# Recognizing a strand surface of LSm8 with an antibody Fv

A surface built from β-strands presents a mixed chemical problem. Its hydrophobic side chains lie beside charged and polar ones, and its exposed backbone offers hydrogen bonds only to a partner in the right position. The site here is such a surface on bovine U6 snRNA-associated Sm-like protein LSm8, and the binder is an antibody Fv. Nothing was tested at the bench: all structures and effects on binding are computed predictions.

Target sequence: TSALENYINRTVAVITSDGRMIVGTLKGFDQTINLILDESHERVFSSSQGVEQVVLGLYIVRGDNVAVIGEIDEETDSALDLGNIRAEPLNSVAH

Starting Fv: VH: QVQLVQSGAEVKKPGASVKVSCKASGYDFLYSKMNWVRQAPRQGLEWMGMILPLFNWTRYAQKFKDRVTMTRDTSTSTVYMELSSLRSEDTAVYYCARLAQPERDGRYSAYWGQGTLVTVSS VL: DIVMTQTPLSLSVTPGQPASISCRSSESLDKGGKNILLYWYLHKPGQPPQLLIYLVSNRASGVPDRFSGSGSGTDFTLKISRVEAEDVGVYYCMQSFKFPRTFGGGTKVEIK

Here is the predicted structure of the unmutated complex.
Amino acid sequence: TSALENYINRTVAVITSDGRMIVGTLKGFDQTINLILDESHERVFSSSQGVEQVVLGLYIVRGDNVAVIGEIDEETDSALDLGNIRAEPLNSVAH
Amino acid sequence: QVQLVQSGAEVKKPGASVKVSCKASGYDFLYSKMNWVRQAPRQGLEWMGMILPLFNWTRYAQKFKDRVTMTRDTSTSTVYMELSSLRSEDTAVYYCARLAQPERDGRYSAYWGQGTLVTVSS
Amino acid sequence: DIVMTQTPLSLSVTPGQPASISCRSSESLDKGGKNILLYWYLHKPGQPPQLLIYLVSNRASGVPDRFSGSGSGTDFTLKISRVEAEDVGVYYCMQSFKFPRTFGGGTKVEIK
């Protein structure tokens, strides 16, 4: 059984190879790790502004663009003040 | 350029089924949601459901859940909507649509098929 | 299901005059993000619907700047600053915040 099966219907964060962070409810995946995320958004980091959320809704992350998948700890995440977080955007991932 | 070309008009009797096709071209068929929307005479637009071709993953409006089936053929980039147990109130124009979604440049676009008239009469 | 209520049901407008169409959702479409999944479509006679406005306020390609959208929460508005003959048709708002996707009942715009 795939480890991803245990995360169906849970909130996950996906770091893409091009450095985006996409958060949403995992609704499905396939053998090449293409992901269906529902109620998803992108978190956009910058050194000068708080984290912006770009709503995506039902969204596919292509498997060839998935670098990291992790479950969001809802209690910790809900306590974050995204408006005050400053961080450099991730660079494009080297192979 | 994006095109959605639907099959032709149909006349059906109550109790029958109809299967409407929608051939897509000019965009990334597997990774885009395809929706079916209908419009009965003198009525507004009604969303029936959608299919995500990559996963053969479907969502249907509750009203149609027991009567509608959406499928696709990835080799021909075609989606199908089948509606069973037809009634006179199912008389409508049926559209396939790639509803608004972002392009690579971040701008949104939407594309609709030409529509397929389905008439249900005794 | 999110019910989308449009007013008015129809408008008869003298050419060159403004028009305003309201769309109200039965629950908030605002999730605290930068954007709201609210769209406007125009269904002209003899044509399939076409996208006018996406994410509340952004004009689709080829849409004249006399069209503008605004709103938040449950209240959204489409404005046409100067109605022209080519603007005739039925205007629909649509939300994709939740399944099922739902359209407003439509607002028919015609020239008097």

Residues are numbered sequentially along each chain, not by an antibody scheme. In the starting model, the heavy chain covers target I36, L58 and I60 and reaches the polar D30, N34 and R62, while the light chain meets target Q53 to V55 and shares L58. Each step is made from the best design so far, called the reference, and compared with it.

## 1. Heavy-chain L52H and light-chain L37T

Heavy-chain L52, in CDR-H2, rests against target I36 and I60, and light-chain L37, in CDR-L1, against target V55. With histidine and threonine in their places, predicted affinity falls, and the start remains the reference. The variant cannot be placed reliably on the target, so its contacts are unknown. Both changes bring polarity to hydrocarbon contacts, and either could be responsible.

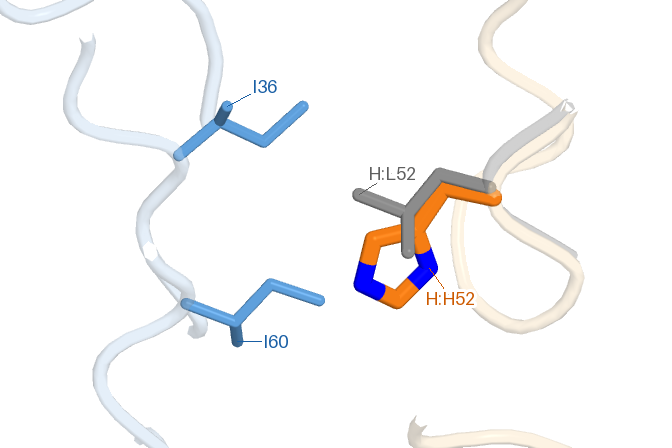
Heavy-chain L52H is overlaid on the reference pose beside target I36 and I60, with the old side chain gray, the new one orange and target residues blue. Throughout, dashed lines are the polar contacts of just the one model drawn; a bond that most other predictions lack is treated as absent in the text.

## 2. Heavy-chain K33Y and light-chain L37W

Heavy-chain K33, in CDR-H1, lies along target L58 and hydrogen-bonds to its backbone. It becomes tyrosine, while light-chain L37, next to target V55, becomes tryptophan. The pair is disfavored by the calculation and set aside. No dependable structure emerges, but the rings may be too bulky for spaces that held aliphatic chains.

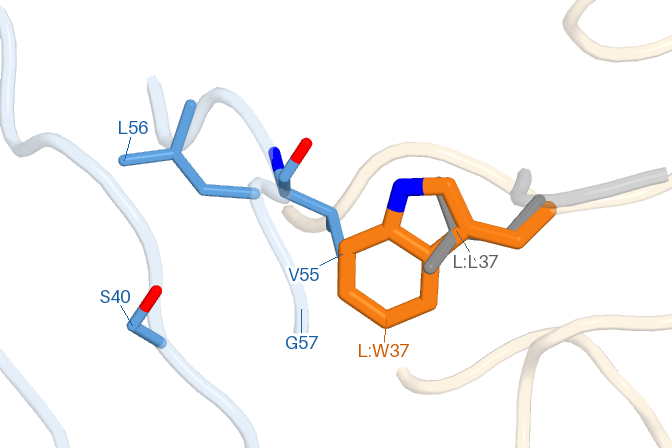
Light-chain L37W is overlaid on the reference pose near target S40, V55, L56 and G57.

## 3. Heavy-chain F55W and light-chain F99Y

Two phenylalanines change: heavy-chain F55, in CDR-H2, which touches target F29, D30, N34 and I36, and light-chain F99, in CDR-L3, which touches target L58. Predicted binding is weaker, and neither change is kept. The new contacts are uncertain. Each replacement adds size and a polar group, which a close nonpolar fit may not accommodate.

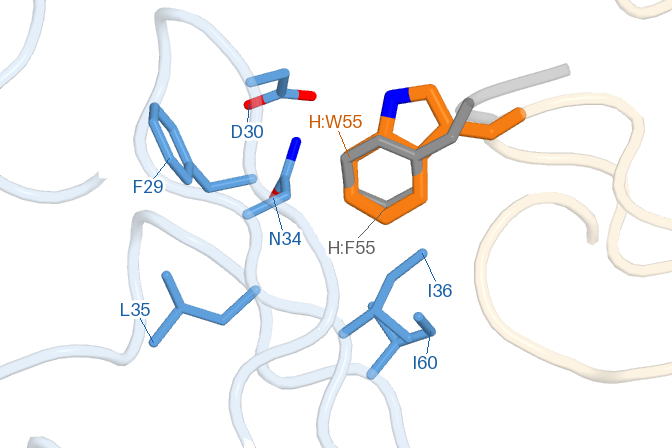
Heavy-chain F55W is shown among target F29, D30, N34, I36 and I60.

## 4. Heavy-chain L54N and light-chain L37N

Asparagine replaces both heavy-chain L54, which meets target N34 from CDR-H2, and light-chain L37, which meets target V55. This is predicted to diminish binding, so the reference stands. The model settles on no trustworthy arrangement. An amide is costly to bury without hydrogen-bond partners, and that penalty could apply at either position.

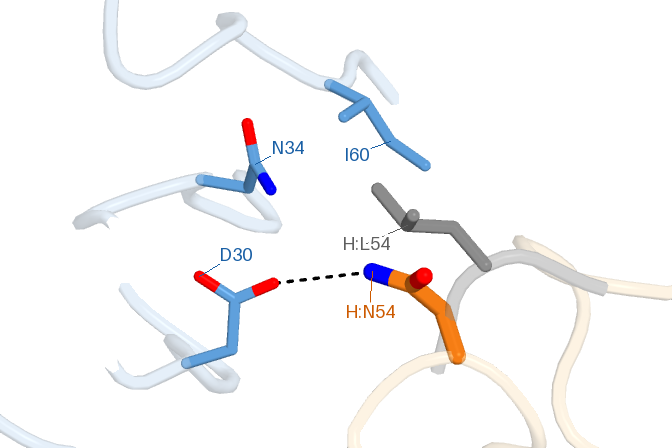
Heavy-chain L54N appears with target D30, N34 and I60.

## 5. Heavy-chain K33M and light-chain L37G

Heavy-chain K33, bonded to the backbone of target L58, becomes methionine, and light-chain L37, against target V55, becomes glycine. Predicted affinity falls and both changes are dropped. The bound geometry is unresolved. Methionine cannot donate lysine's side-chain hydrogen bond, while glycine removes a hydrophobic side chain and may loosen the loop; the two effects cannot be separated.

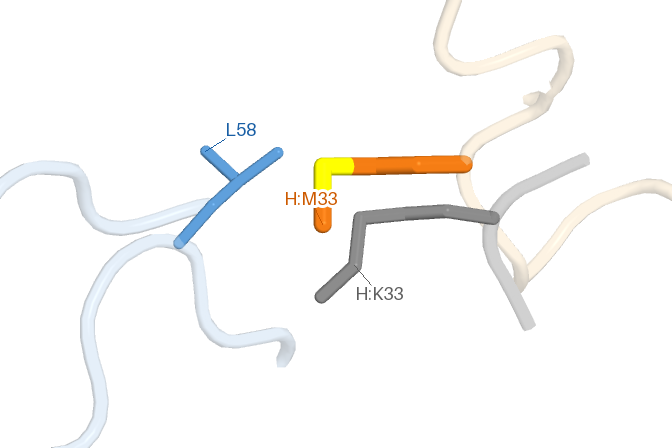
Heavy-chain K33M is drawn beside target L58.

## 6. Light-chain K34R

Light-chain K34, in CDR-L1, pairs its backbone with that of target Q53. Arginine here is disfavored by the calculation, so lysine stays. There is no reliable pose to inspect, and the original contact does not explain the result, since arginine retains both the backbone groups and the charge.

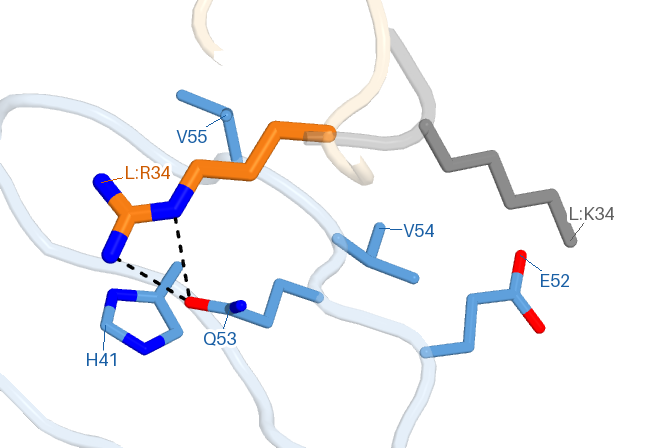
Light-chain K34R is shown near target H41 and the strand from E52 to V55.

## 7. Heavy-chain Y31K

Heavy-chain Y31, in CDR-H1, leans against target I60 and R62. With lysine in its place, predicted binding is weaker and the reference is unchanged. Although the new contacts cannot be assigned, a plausible cause is the exchange of a broad ring for a positive charge close to the target's arginine.

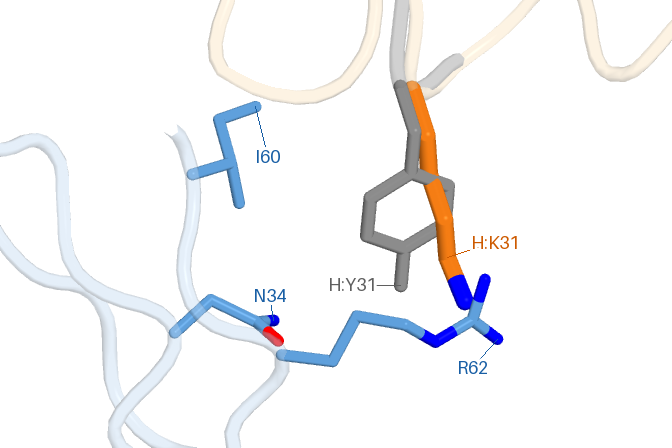
Heavy-chain Y31K is superimposed on the reference pose with target N34, I60 and R62.

## 8. Light-chain F99I

Isoleucine replaces light-chain F99, a neighbor of target L58. The change is predicted to diminish binding and is not retained. The variant's placement is uncertain. Hydrophobicity alone seems insufficient in this setting, perhaps because the shorter, branched side chain reaches the target less well.

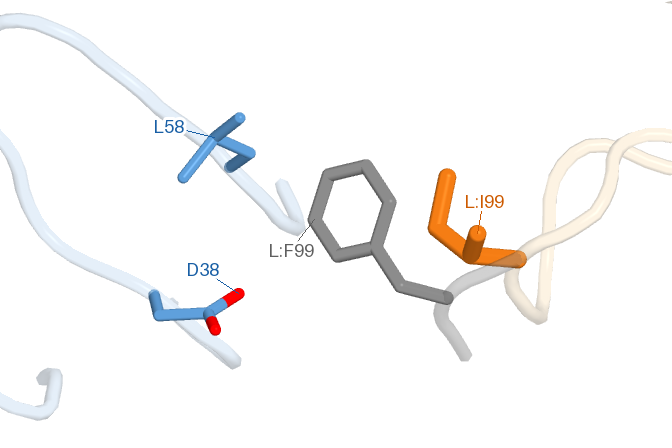
Light-chain F99I appears beside target D38 and L58.

## 9. Heavy-chain D28R and light-chain L37E

Heavy-chain D28, in CDR-H1, forms a salt bridge with target R62. It becomes arginine, and light-chain L37, beside target V55, becomes glutamate. Predicted affinity falls, leaving the reference as it was. No firm structure is available, but one change would set two positive charges together and the other would press a carboxylate against hydrocarbon. Either might suffice.

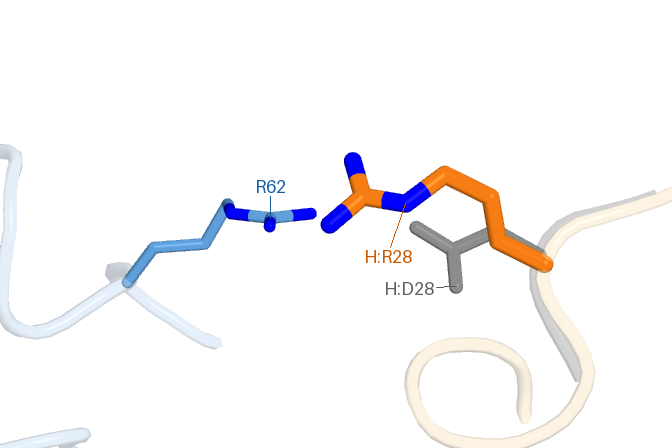
Heavy-chain D28R is overlaid on the reference pose next to target R62.

## 10. Heavy-chain L54I

Heavy-chain L54, in contact with target N34, changes to its isomer isoleucine. The variant is disfavored by the calculation and discarded. Its contacts remain undefined. Because volume and polarity hardly differ, the result suggests a sensitivity to side-chain shape.

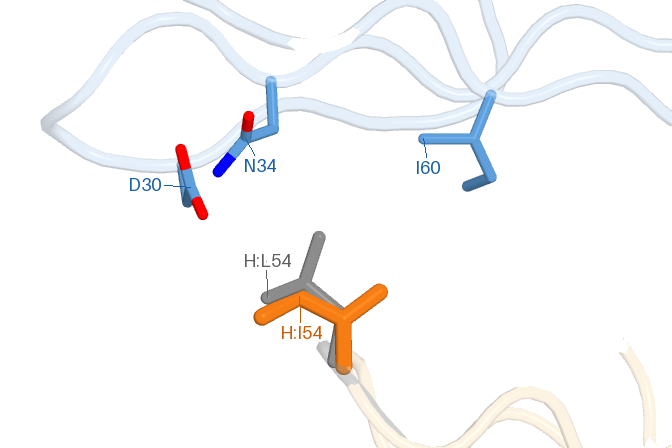
Heavy-chain L54I is drawn with target D30, N34 and I60.

## 11. Heavy-chain F55Y

Tyrosine adds a hydroxyl to heavy-chain F55, which sits among target F29, D30, N34 and I36. Predicted binding is weaker, and the start is still the reference. The complex cannot be modelled with confidence, but there may be no room for the extra oxygen, or no partner to make up for its lost water.

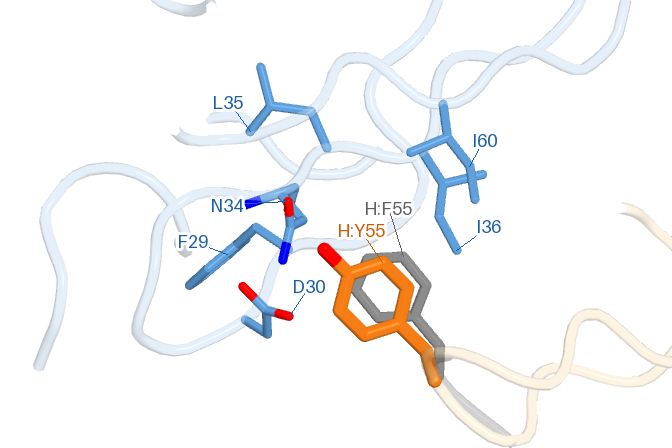
Heavy-chain F55Y is superimposed on the reference pose among target F29, D30, N34 and I36.

## 12. Heavy-chain L54V and F55L

Heavy-chain L54, against target N34, becomes valine, and heavy-chain F55, against target F29, D30, N34 and I36, becomes leucine. Predicted affinity rises sharply, and this variant becomes the reference.

Heavy-chain V54 only grazes target D30 and N34, while heavy-chain L55 holds on to target F29, D30 and I36. Hydrogen bonds appear elsewhere, from heavy-chain W57 to the backbone of target K27 and between the backbones of light-chain K34 and target V55. In exchange, heavy-chain Y31 leaves target I60, light-chain N35 leaves target V54, and heavy-chain R59 approaches the like charge of target K27.

A slimmer CDR-H2 may let the whole Fv seat better against the strands. Neither change is tested alone, so the credit belongs to the pair.

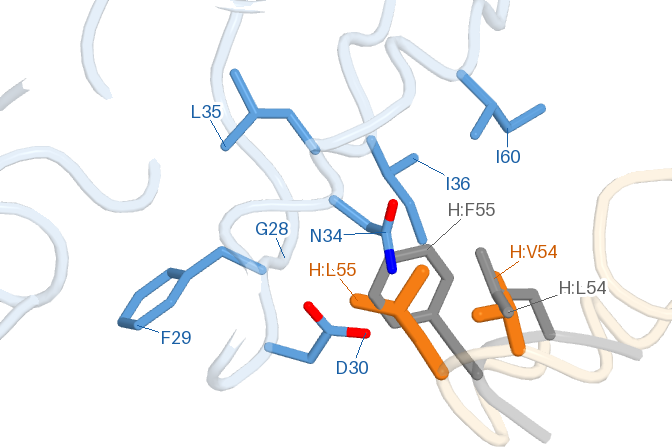
Heavy-chain L54V and F55L are shown with target F29, D30, N34, I36 and I60.

## 13. Heavy-chain Y31F and light-chain F97L

In the new reference, heavy-chain Y31 touches target N34 and R62 and hydrogen-bonds to the former. It becomes phenylalanine, while light-chain F97, in CDR-L3 and without lasting target contact, becomes leucine. Together they are predicted to boost binding, and both are carried forward.

Heavy-chain F31 gives up the hydrogen bond but contacts target I60 as well as N34 and R62. Light-chain L97 still makes no persistent contact. Taken with step 7, this suggests that the ring matters more than its hydroxyl, although an indirect contribution from the light chain cannot be excluded.

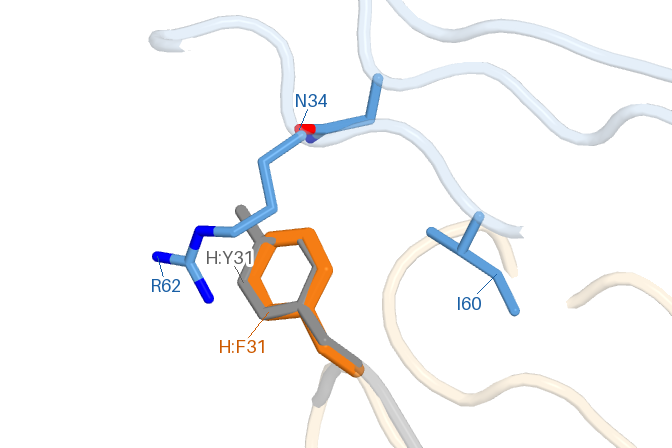
Heavy-chain Y31F appears beside target N34, I60 and R62.

## 14. Light-chain F99V and R101D

Light-chain F99, now against target D38 and L58, becomes valine, and light-chain R101, which just brushes target L58, becomes aspartate. Predicted binding is essentially unchanged, so the reference is retained.

Light-chain V99 keeps both neighbors and adds a hydrogen bond from its backbone to target D38, whereas light-chain D101 has no stable contact. Heavy-chain L55 gains target N34, and light-chain L37 and K98 gain target L56 and E39, respectively. Heavy-chain K33, however, loses its hydrogen bond and its contacts with target L58 and I60. Gains and losses may cancel. The contrast with isoleucine in step 8 could reflect the accompanying change or the different reference.

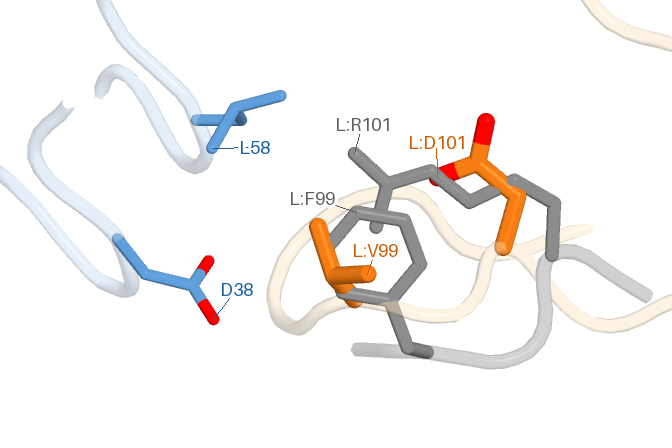
Light-chain F99V and R101D are drawn with target D38 and L58.

## 15. Heavy-chain L52V

Valine shortens heavy-chain L52, which lies over target I36 and I60. Predicted binding is stronger, and the change is adopted. Heavy-chain V52 keeps both partners. Nearby, heavy-chain M50 gains contact with target L58 and heavy-chain L55 with target N34, while light-chain N35 loses its packing against target V55. The smaller side chain probably lets its neighbors draw closer while remaining nonpolar, unlike the histidine of step 1.

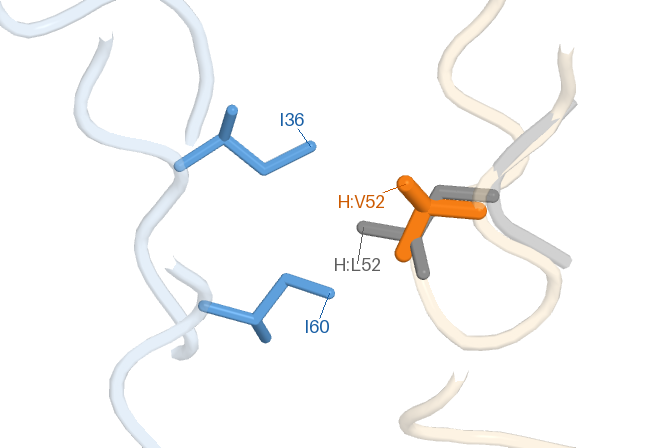
Heavy-chain L52V is shown against target I36 and I60.

## What the site asks of a binder

The best design is that of step 15, with far stronger predicted binding than the start and a confidently modelled interface. It carries heavy-chain Y31F, L52V, L54V and F55L, and light-chain F97L.

Final Fv: VH: QVQLVQSGAEVKKPGASVKVSCKASGYDFLFSKMNWVRQAPRQGLEWMGMIVPVLNWTRYAQKFKDRVTMTRDTSTSTVYMELSSLRSEDTAVYYCARLAQPERDGRYSAYWGQGTLVTVSS VL: DIVMTQTPLSLSVTPGQPASISCRSSESLDKGGKNILLYWYLHKPGQPPQLLIYLVSNRASGVPDRFSGSGSGTDFTLKISRVEAEDVGVYYCMQSLKFPRTFGGGTKVEIK

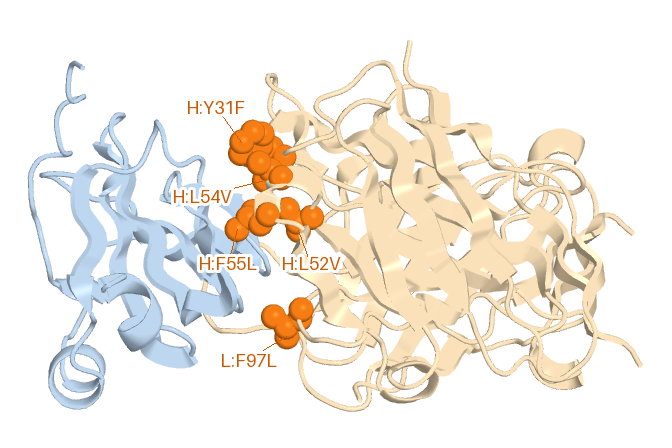
The whole final complex is shown with the target pale blue, the binder pale orange and side chains that differ from the start as orange spheres.

The predictions favor compact aliphatic side chains in CDR-H2: heavy-chain V52 over target I36 and I60, and heavy-chain L55, accompanied by V54, at the patch around target F29 and I36. They also favor a ring at heavy-chain 31, beside target N34 and R62. Target L58 is enclosed by heavy-chain K33, M50 and W57 and light-chain F99, and target V55 is covered by light-chain L37. Every replacement of that leucine is disfavored, though none is tested alone.

Polar contacts frame this core. Heavy-chain D28 pairs with target R62, heavy-chain K33 and W57 bond to the target backbone at L58 and K27, and the backbone of light-chain K34 pairs with target Q53 and V55.

The predictions argue against larger or more polar side chains in the hydrophobic core and against positive charge near target R62. Even conservative exchanges, such as heavy-chain L54I or light-chain K34R, can weaken predicted binding and need to be judged individually.